Shaping a nanobody against a NifU domain

A lone tryptophan, set in a helical stretch rich in valine and phenylalanine, marks the site considered here. The target is the NIF system FeS cluster assembly NifU N-terminal domain-containing protein of Mycoplasmopsis gallinacea. Every structure and binding outcome below comes from computation, not experiment.

Target sequence: MHFNPNDAREIIMSNYKKAKEHKNVFHFVSETCSDDIFLYAKFENDVLVDYDYTAKGCSVFLSATEIFLNLVKNKTRNQIKELYALFDQFINQENLTEEQVKSLGDLWVFFNVKTHLNRVACALLTPKNLEKL

Starting nanobody: QVQLVESGGGLVQPGGSLRLSCAASGFTISDYVMGWYRQAPGKQRELVARFFRNGFTTYADSVKGRFTISGDNAKNTVYLQMNSLKPEDTAVYYCNANSGLAGDSGEVEDYWGQGTQVTVSS

Modelled complex:
């Protein structure tokens, strides 16, 4: 099986061309590394009802993007902001309750990004920018 | 050279207690998320508890309040204290160590022990 992240980029670019009058496509880039994402994100009644994306960068960035977006699909902007804040606190090794850690779902795999090679910016690129939408 | 060796399983009556131990070698447990999983016959392996650096713990709903995961960094060992055991807790219990994803290459270390049988039967 040939994995190609550019398949997702083709999907996003096709939808980007259709949606550019509606401004549902966003471009986030890292200021400190080569991480790059084009994100289609549609909100209806304050809920993220659909998304797609194409991205390239390090494995931490790509994996965090996929996991975070899956967790926040069908969530409100406030729920997205709350999850982002919890994830940021978790990565920075701040104390969280058991229920808060459980709410992170599979994001727990990033518990060590700060101390290993300080990949905090990679893990938070998509969450940080998405919560501002 | 990495090993996880579980011990402390056995046969116990309902309402009883057991303490499982997972002795780790070849790595330092504080660099990993340590966990206990269990698999009953005919079922998928399920998470029981996780132990994070700094003492964070999470539990499956079915064991919350009855089971406690803890770590002893000096002995490089993780424990699962199981109280108020029920027949539904009967399973092979596996220790797990997961490094998480922190590097560019996507490498994740995911180590498993061979398991220890816990049987709760009257």
């Amino acid at each position: 099986m040939h994995f190609n992240p550019n398949d997702a980029r083709e999907i996003i670019m096709s939808n980007y061309k259709k949606a550019k009058e509606h401004k549902n496509v966003f471009h986030f880039v890292s200021e400190t590394c080569s991480d790059d994402i084009f994100l289609y994100a549609k909100f209806e009644n304050d809920v993220l009802v659909d998304y797609d994306y194409t991205a390239k960068g390090c494995s931490v960035f790509l994996s965090a993007t996929e996991i975070f977006l899956n967790l926040v699909k069908n969530k409100t902007r406030n729920q997205i902001k709350e999850l982002y804040a919890l994830f940021d606190q978790f990565i920075n090794q701040e104390n969280l309750t058991e229920e808060q850690v459980k709410s992170l779902g599979d994001l727990w795999v990033f518990f060590n990004v700060k101390t290993h090679l300080n990949r905090v910016a990679c893990a938070l690129l998509t969450p940080k920018n998405l919560e501002k939408l | 050279q990495v090993q996880l060796v579980e011990s402390g399983g056995g046969l116990v009556q309902p309402g009883g207690s057991l303490r499982l131990s997972c002795a780790a070698s070849g790595f330092t447990i504080s660099d990993y998320v340590m966990g206990w999983y269990r698999q009953a016959p005919g079922k998928q392996r399920e998470l029981v508890a996780r132990f994070f650096r700094n003492g964070f713990t999470t539990y499956a709903d079915s064991v919350k309040g009855r089971f406690t995961i803890s770590g002893d960094n000096a002995k490089n060992t993780v424990y699962l204290q199981m109280n108020s055991l029920k027949p539904e807790d009967t399973a092979v219990y596996y220790c797990n160590a997961n490094s998480g994803l922190a590097g560019d290459s996507g490498e994740v270390e995911d180590y498993w022990g061979q398991g220890t049988q816990v049987t709760v039967s009257s």

Numbering runs sequentially along each chain, not by an antibody scheme, and residues are the binder's unless marked as the target's. Initially, target Trp108 meets all three binding loops: Val33 in CDR1, Arg50 and Phe52 in CDR2, and Asn98 in CDR3. Framework residues Asp61 and Lys64 pair with charges on another target helix. Each variant is made from the best design so far, the baseline, and compared with it.

What do Asn98Ala and Gly106Arg do in CDR3? The variant comes out far behind in the prediction. Asn98 lay against target Trp108, and the Gly106 backbone hydrogen-bonded to target Ser59. Alanine may cover the tryptophan less well, or arginine may crowd the loop, but the complex cannot be modelled reliably enough to tell.

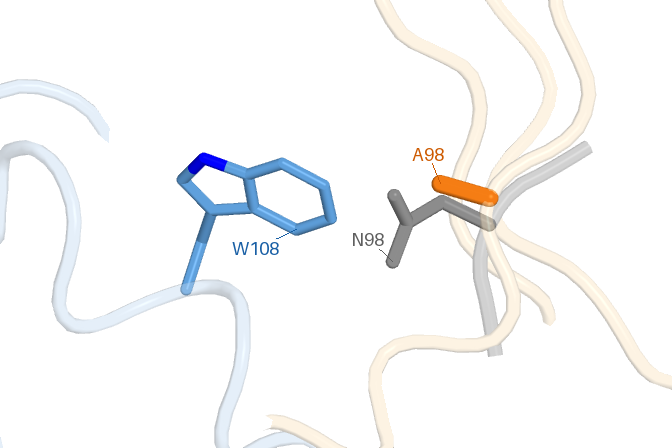
Asn98Ala beside target Trp108, with the old side chain gray, the new one orange and the target blue. Dashes in these pictures mark polar contacts in a single prediction; the text goes by what most predictions agree on, which may be fewer bonds.

How does Phe56Pro in CDR2 fare with Ala102Gly and Asp104Gly in CDR3? Predicted binding is much weaker, with no dependable structure. Phe56 covered target Glu94, Asn95, Leu96 and Val101; Ala102 touched target Asn112, Val113 and His116; and Asp104 formed a salt bridge with target Arg119. Losing a ring, a methyl group and a charge while altering backbone flexibility leaves several possible causes.

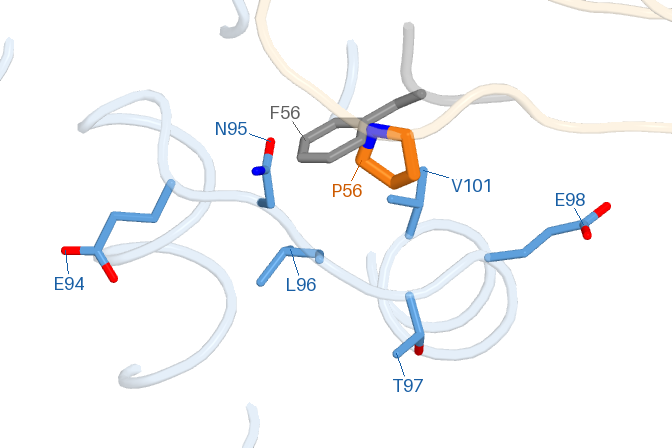
Phe56Pro with target Glu94, Asn95, Leu96 and Val101.

What about Arg53Leu in CDR2 with Ser105Tyr in CDR3? This pair scores below the baseline. Arg53 donated a hydrogen bond to target Asn112, which a leucine side chain cannot do, while Ser105 only grazed target Ser59. Where the new side chains settle is uncertain.

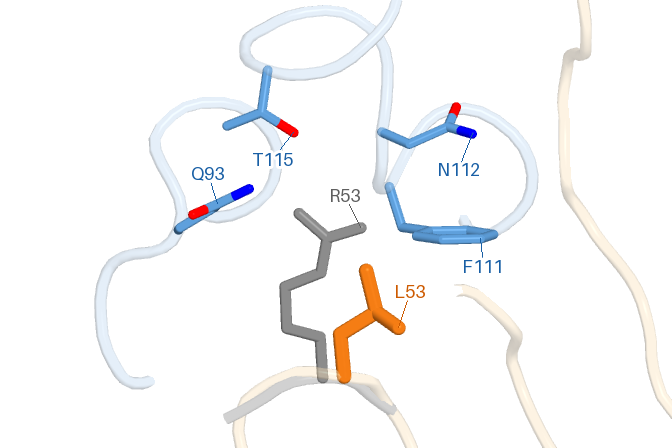
Arg53Leu with target Gln93, Phe111, Asn112 and Thr115.

What follows from Tyr59Arg in CDR2? It is predicted to strengthen binding and enters the baseline. Arginine keeps tyrosine's backbone hydrogen bonds to target Glu98 and Lys102 and adds a salt bridge to that glutamate. Pairing opposite charges probably explains the gain, although Ala102 loses its contact with target His116.

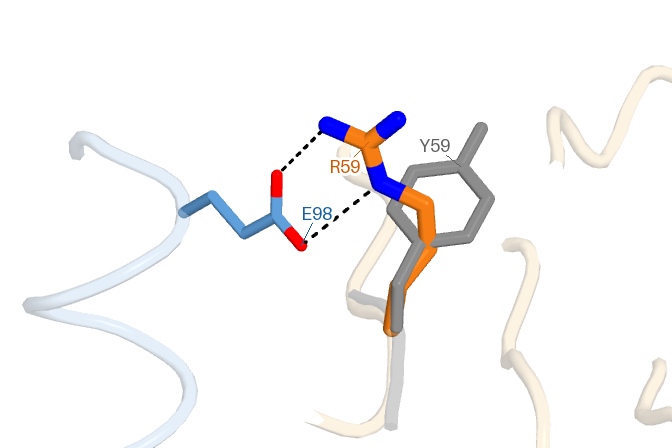
Tyr59Arg beside target Glu98.

How do Tyr32Leu, Thr58Val and Leu101Asp, one in each loop, perform together? They come out behind in the prediction. Position 32 still just brushes target Phe111. Val58 retains threonine's contacts with target Val101 and Lys102 but loses target Glu98. Asp101 keeps the backbone hydrogen bond to target Val109, yet trades packing against target Val60 and Phe110 for a hydrogen bond to target Ser63. Putting a charge by that nonpolar patch is a plausible cost, though not an isolated one.

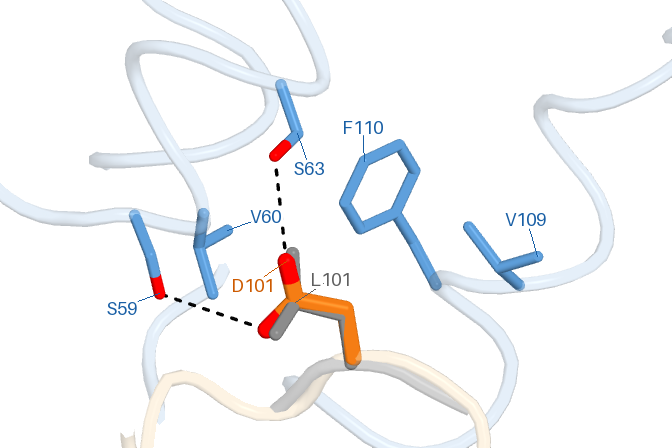
Leu101Asp with target Val60, Ser63, Val109 and Phe110.

What happens with Arg53Thr and Phe56Ile in CDR2 plus Leu101Ile in CDR3? Predicted binding is stronger, and all three are carried forward. Thr53 rests on target Phe111 instead of hydrogen-bonding to target Asn112. Ile56 keeps target Asn95, Leu96 and Val101, losing the contact Phe56 had in the baseline with target Phe90. Ile101 preserves the backbone bond and the contact with target Phe110, shifting its other packing from target Val60 to Val109. Compact, branched side chains may suit these largely nonpolar surfaces, but the credit belongs to the set.

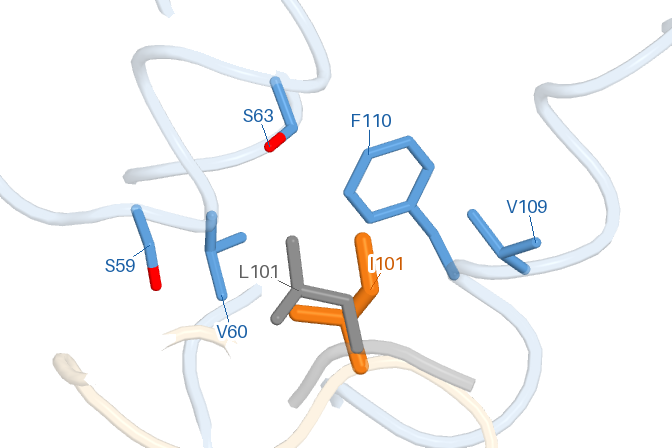
Leu101Ile with target Val60, Val109 and Phe110.

Where do Ser99Lys and Gly103Ala in CDR3 leave the design? It scores above the baseline and replaces it. Ser99 skimmed target Phe111 and Asn112, whereas Lys99 hydrogen-bonds to that asparagine through its backbone, as Ile101 now does too. Ala103 packs against target Leu117 in place of glycine's backbone bond to target Ser59. Val108 takes over from Ile101 in packing against target Val109. Together these gains seem to outweigh the loss of Asp104's salt bridge to target Arg119.

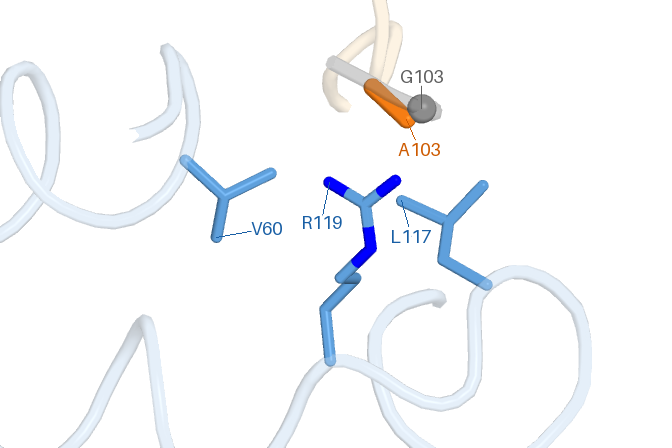
Gly103Ala with target Val60, Leu117 and Arg119.

What does Ser105Tyr do by itself? This CDR3 replacement is predicted to be deleterious. Serine and tyrosine both make only glancing contact with target Ser59, so the contacts do not explain the loss. It may also have contributed to the earlier result with Arg53Leu.

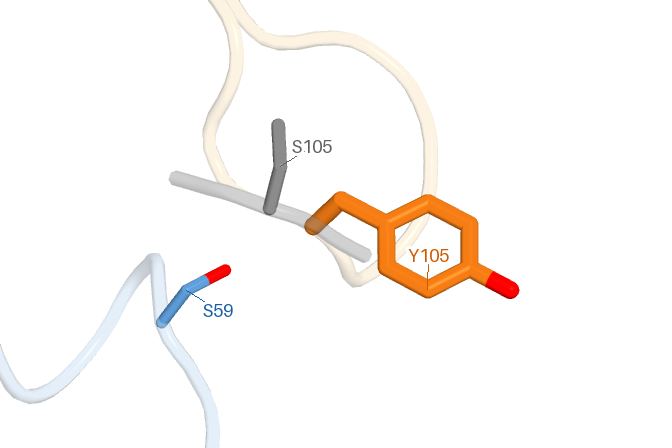
Ser105Tyr beside target Ser59.

And Gly106Glu, one residue along? Predicted binding is weaker. Glycine lightly touched target Ser59 and Ser63, while glutamate finds no lasting partner. Backbone bonding to target Ser59 moves from Asp104 to Ala102 and Ala103, and Val108 leaves target Val109. The loop may depend on glycine's small size or flexibility.

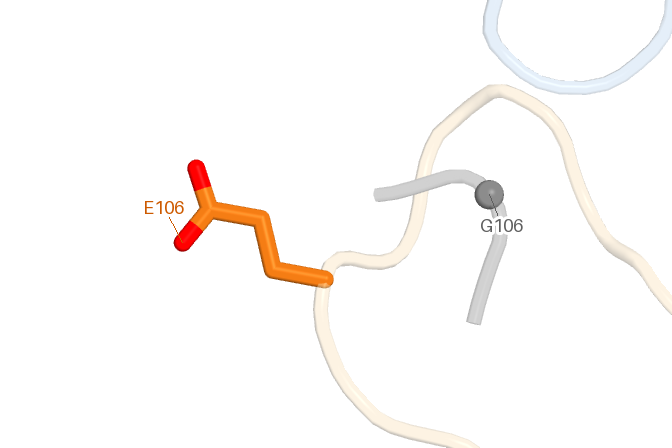
Gly106Glu, with the old binder laid onto the new pose and no target residue near enough to draw.

How does Asp31Ser in CDR1 combine with Ser105Gly and Gly106Tyr in CDR3? The variant scores below the baseline. Position 31 stays at the fringe, near target Phe111. Where contact was faint, Gly105 now hydrogen-bonds to target Ser59 and Tyr106 leans on it. However, Ala103 loses target Leu117 and Val108 loses target Val109, suggesting that the new contacts do not repay the lost nonpolar packing.

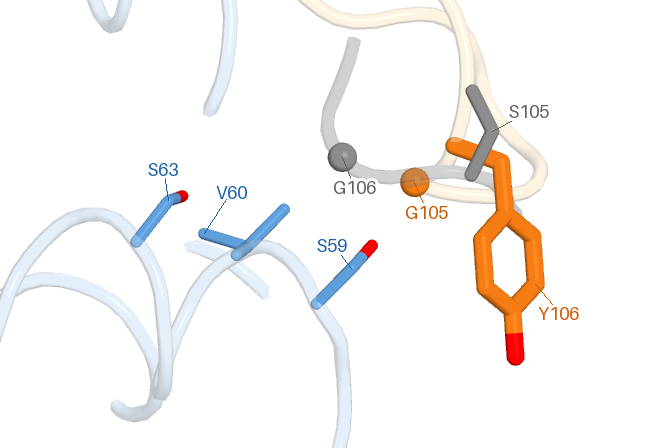
Gly106Tyr and Ser105Gly with target Ser59, Val60 and Ser63.

What is the effect of Tyr32Leu alone in CDR1? It is predicted to be neutral, and the baseline keeps tyrosine. Either side chain scarcely reaches target Phe111. This points toward Thr58Val or Leu101Asp as the source of the earlier loss, although the baseline has since changed.

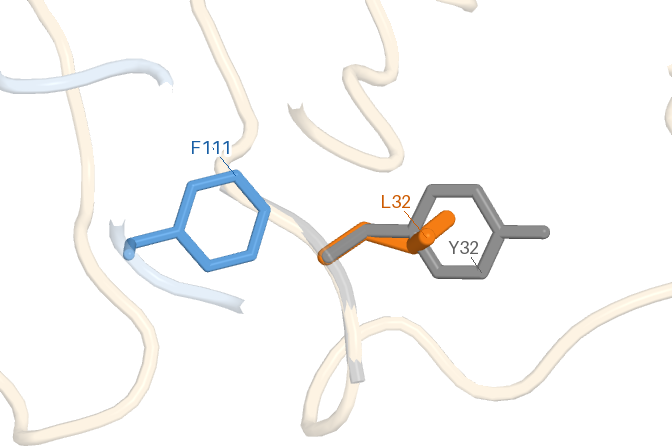
Tyr32Leu beside target Phe111.

What comes of Tyr32Ile in CDR1 with Gly100Leu and Ile101Leu in CDR3? They are predicted to weaken binding greatly, and no trustworthy pose emerges. Tyr32 was peripheral, while Gly100 skirted target Val109, Phe111 and Asn112, next to the backbone bonds made by Ile101. Since position 32 tolerates leucine and earlier baselines carried Leu101, added bulk at position 100 is the leading suspect, though unproven.

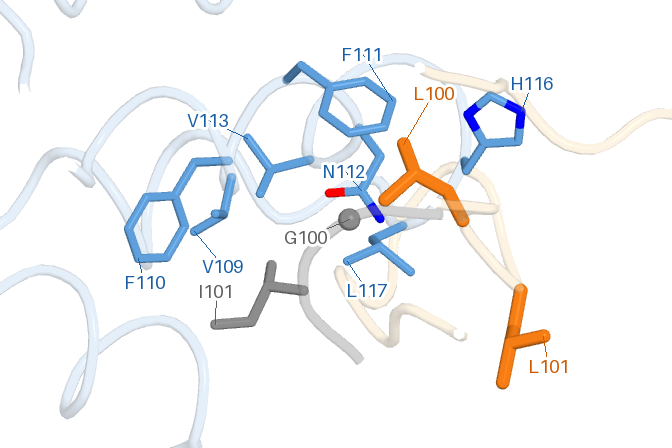
Ile101Leu and Gly100Leu laid onto the earlier design's pose, with target Val109, Phe110, Phe111 and Asn112.

How do Tyr32Lys and Val33Asn in CDR1 fare with Arg59Leu in CDR2? The combination scores far below the baseline. Val33 sat against target Trp108 and Phe111, rings that polar asparagine may suit poorly, and leucine cannot reproduce Arg59's salt bridge to target Glu98. With the binder's placement unresolved and three changes at once, the cause stays open.

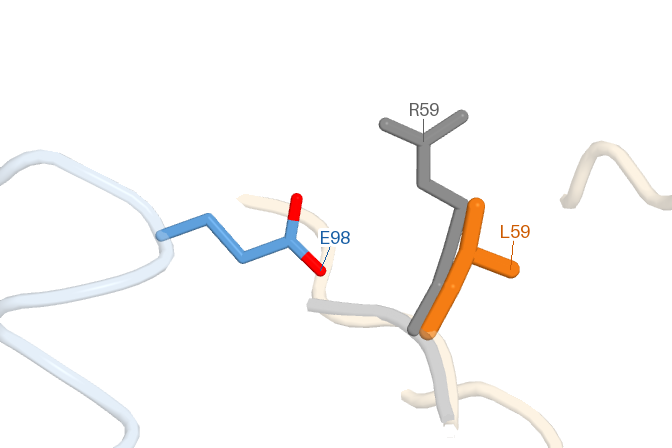
Arg59Leu beside target Glu98.

What results from Asn98Gln and Asp104Ser in CDR3? Predicted binding is far weaker. Gln98 still meets target Trp108, but Ser104 loses aspartate's backbone bond to target Ser59 and holds no steady contact, and Val108 parts from target Val109. Either the longer amide or the missing carboxylate could have shifted the loop.

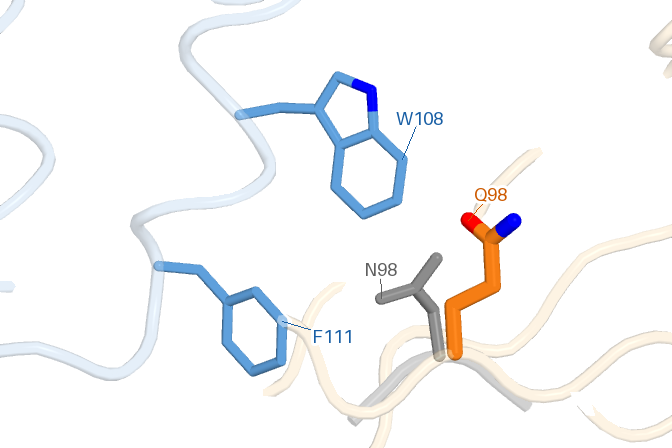
Asn98Gln with target Trp108 and Phe111.

What about Thr53Asn in CDR2 with Ile101Pro and Ala103Gly in CDR3? This variant comes out behind in the prediction. Asn53 stays on target Phe111. Pro101 touches target Val60 and Phe110 but loses the backbone bonds to target Val109 and Asn112; proline has no amide hydrogen to donate and restricts the chain. Gly103 exchanges target Leu117 for a backbone bond to target Ser59. Asp104 regains its salt bridge to target Arg119, apparently without offsetting these losses.

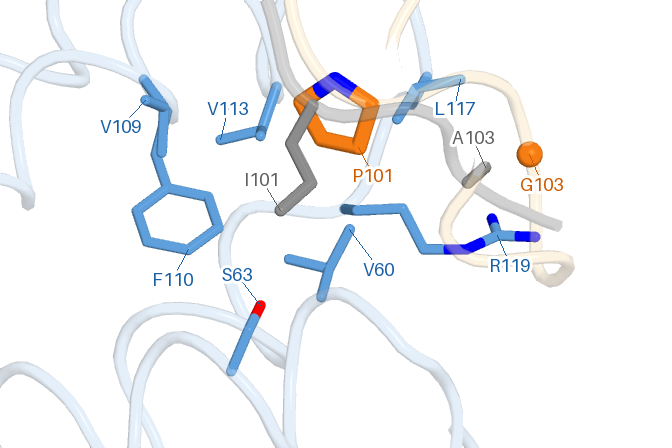
Ile101Pro and Ala103Gly with target Val60, Val109, Phe110, Leu117 and Arg119.

The best design overall carries Arg53Thr, Phe56Ile, Tyr59Arg, Ser99Lys, Leu101Ile and Gly103Ala. It scores far above the start, and its interface is modelled with confidence.

Final nanobody: QVQLVESGGGLVQPGGSLRLSCAASGFTISDYVMGWYRQAPGKQRELVARFFTNGITTRADSVKGRFTISGDNAKNTVYLQMNSLKPEDTAVYYCNANKGIAADSGEVEDYWGQGTQVTVSS

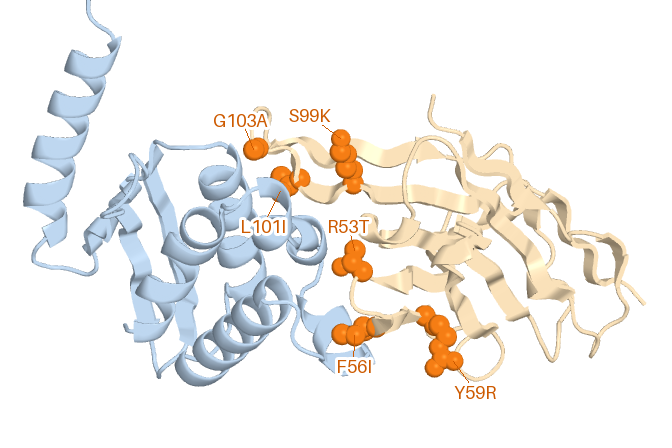
The whole final complex, with the target pale blue, the binder pale orange and side chains that differ from the start as orange spheres.

The predictions favor a binder that surrounds target Trp108 with Val33, Arg50, Phe52 and Asn98, and sets compact, branched side chains nearby: Thr53 on target Phe111, and Ile56 and Thr58 on target Val101. The charged helix is best met with opposite charges. Arg59 against target Glu98 is the one gain traced to a single replacement, while Asp61 and Lys64 pair with target Lys102 and Glu99, respectively.

In CDR3, the predictions favor a nonpolar residue at 101 that covers target Phe110, backbone hydrogen bonds to target Val109, Asn112 and Ser59, and packing by Ala103 and Val108 against target Leu117 and Val109. They argue against tyrosine at 105 and large side chains at 106. On the less direct evidence of combined replacements, they also discourage aspartate or proline at 101, bulk at 100, a polar residue at 33, and giving up Asn98 or Asp104.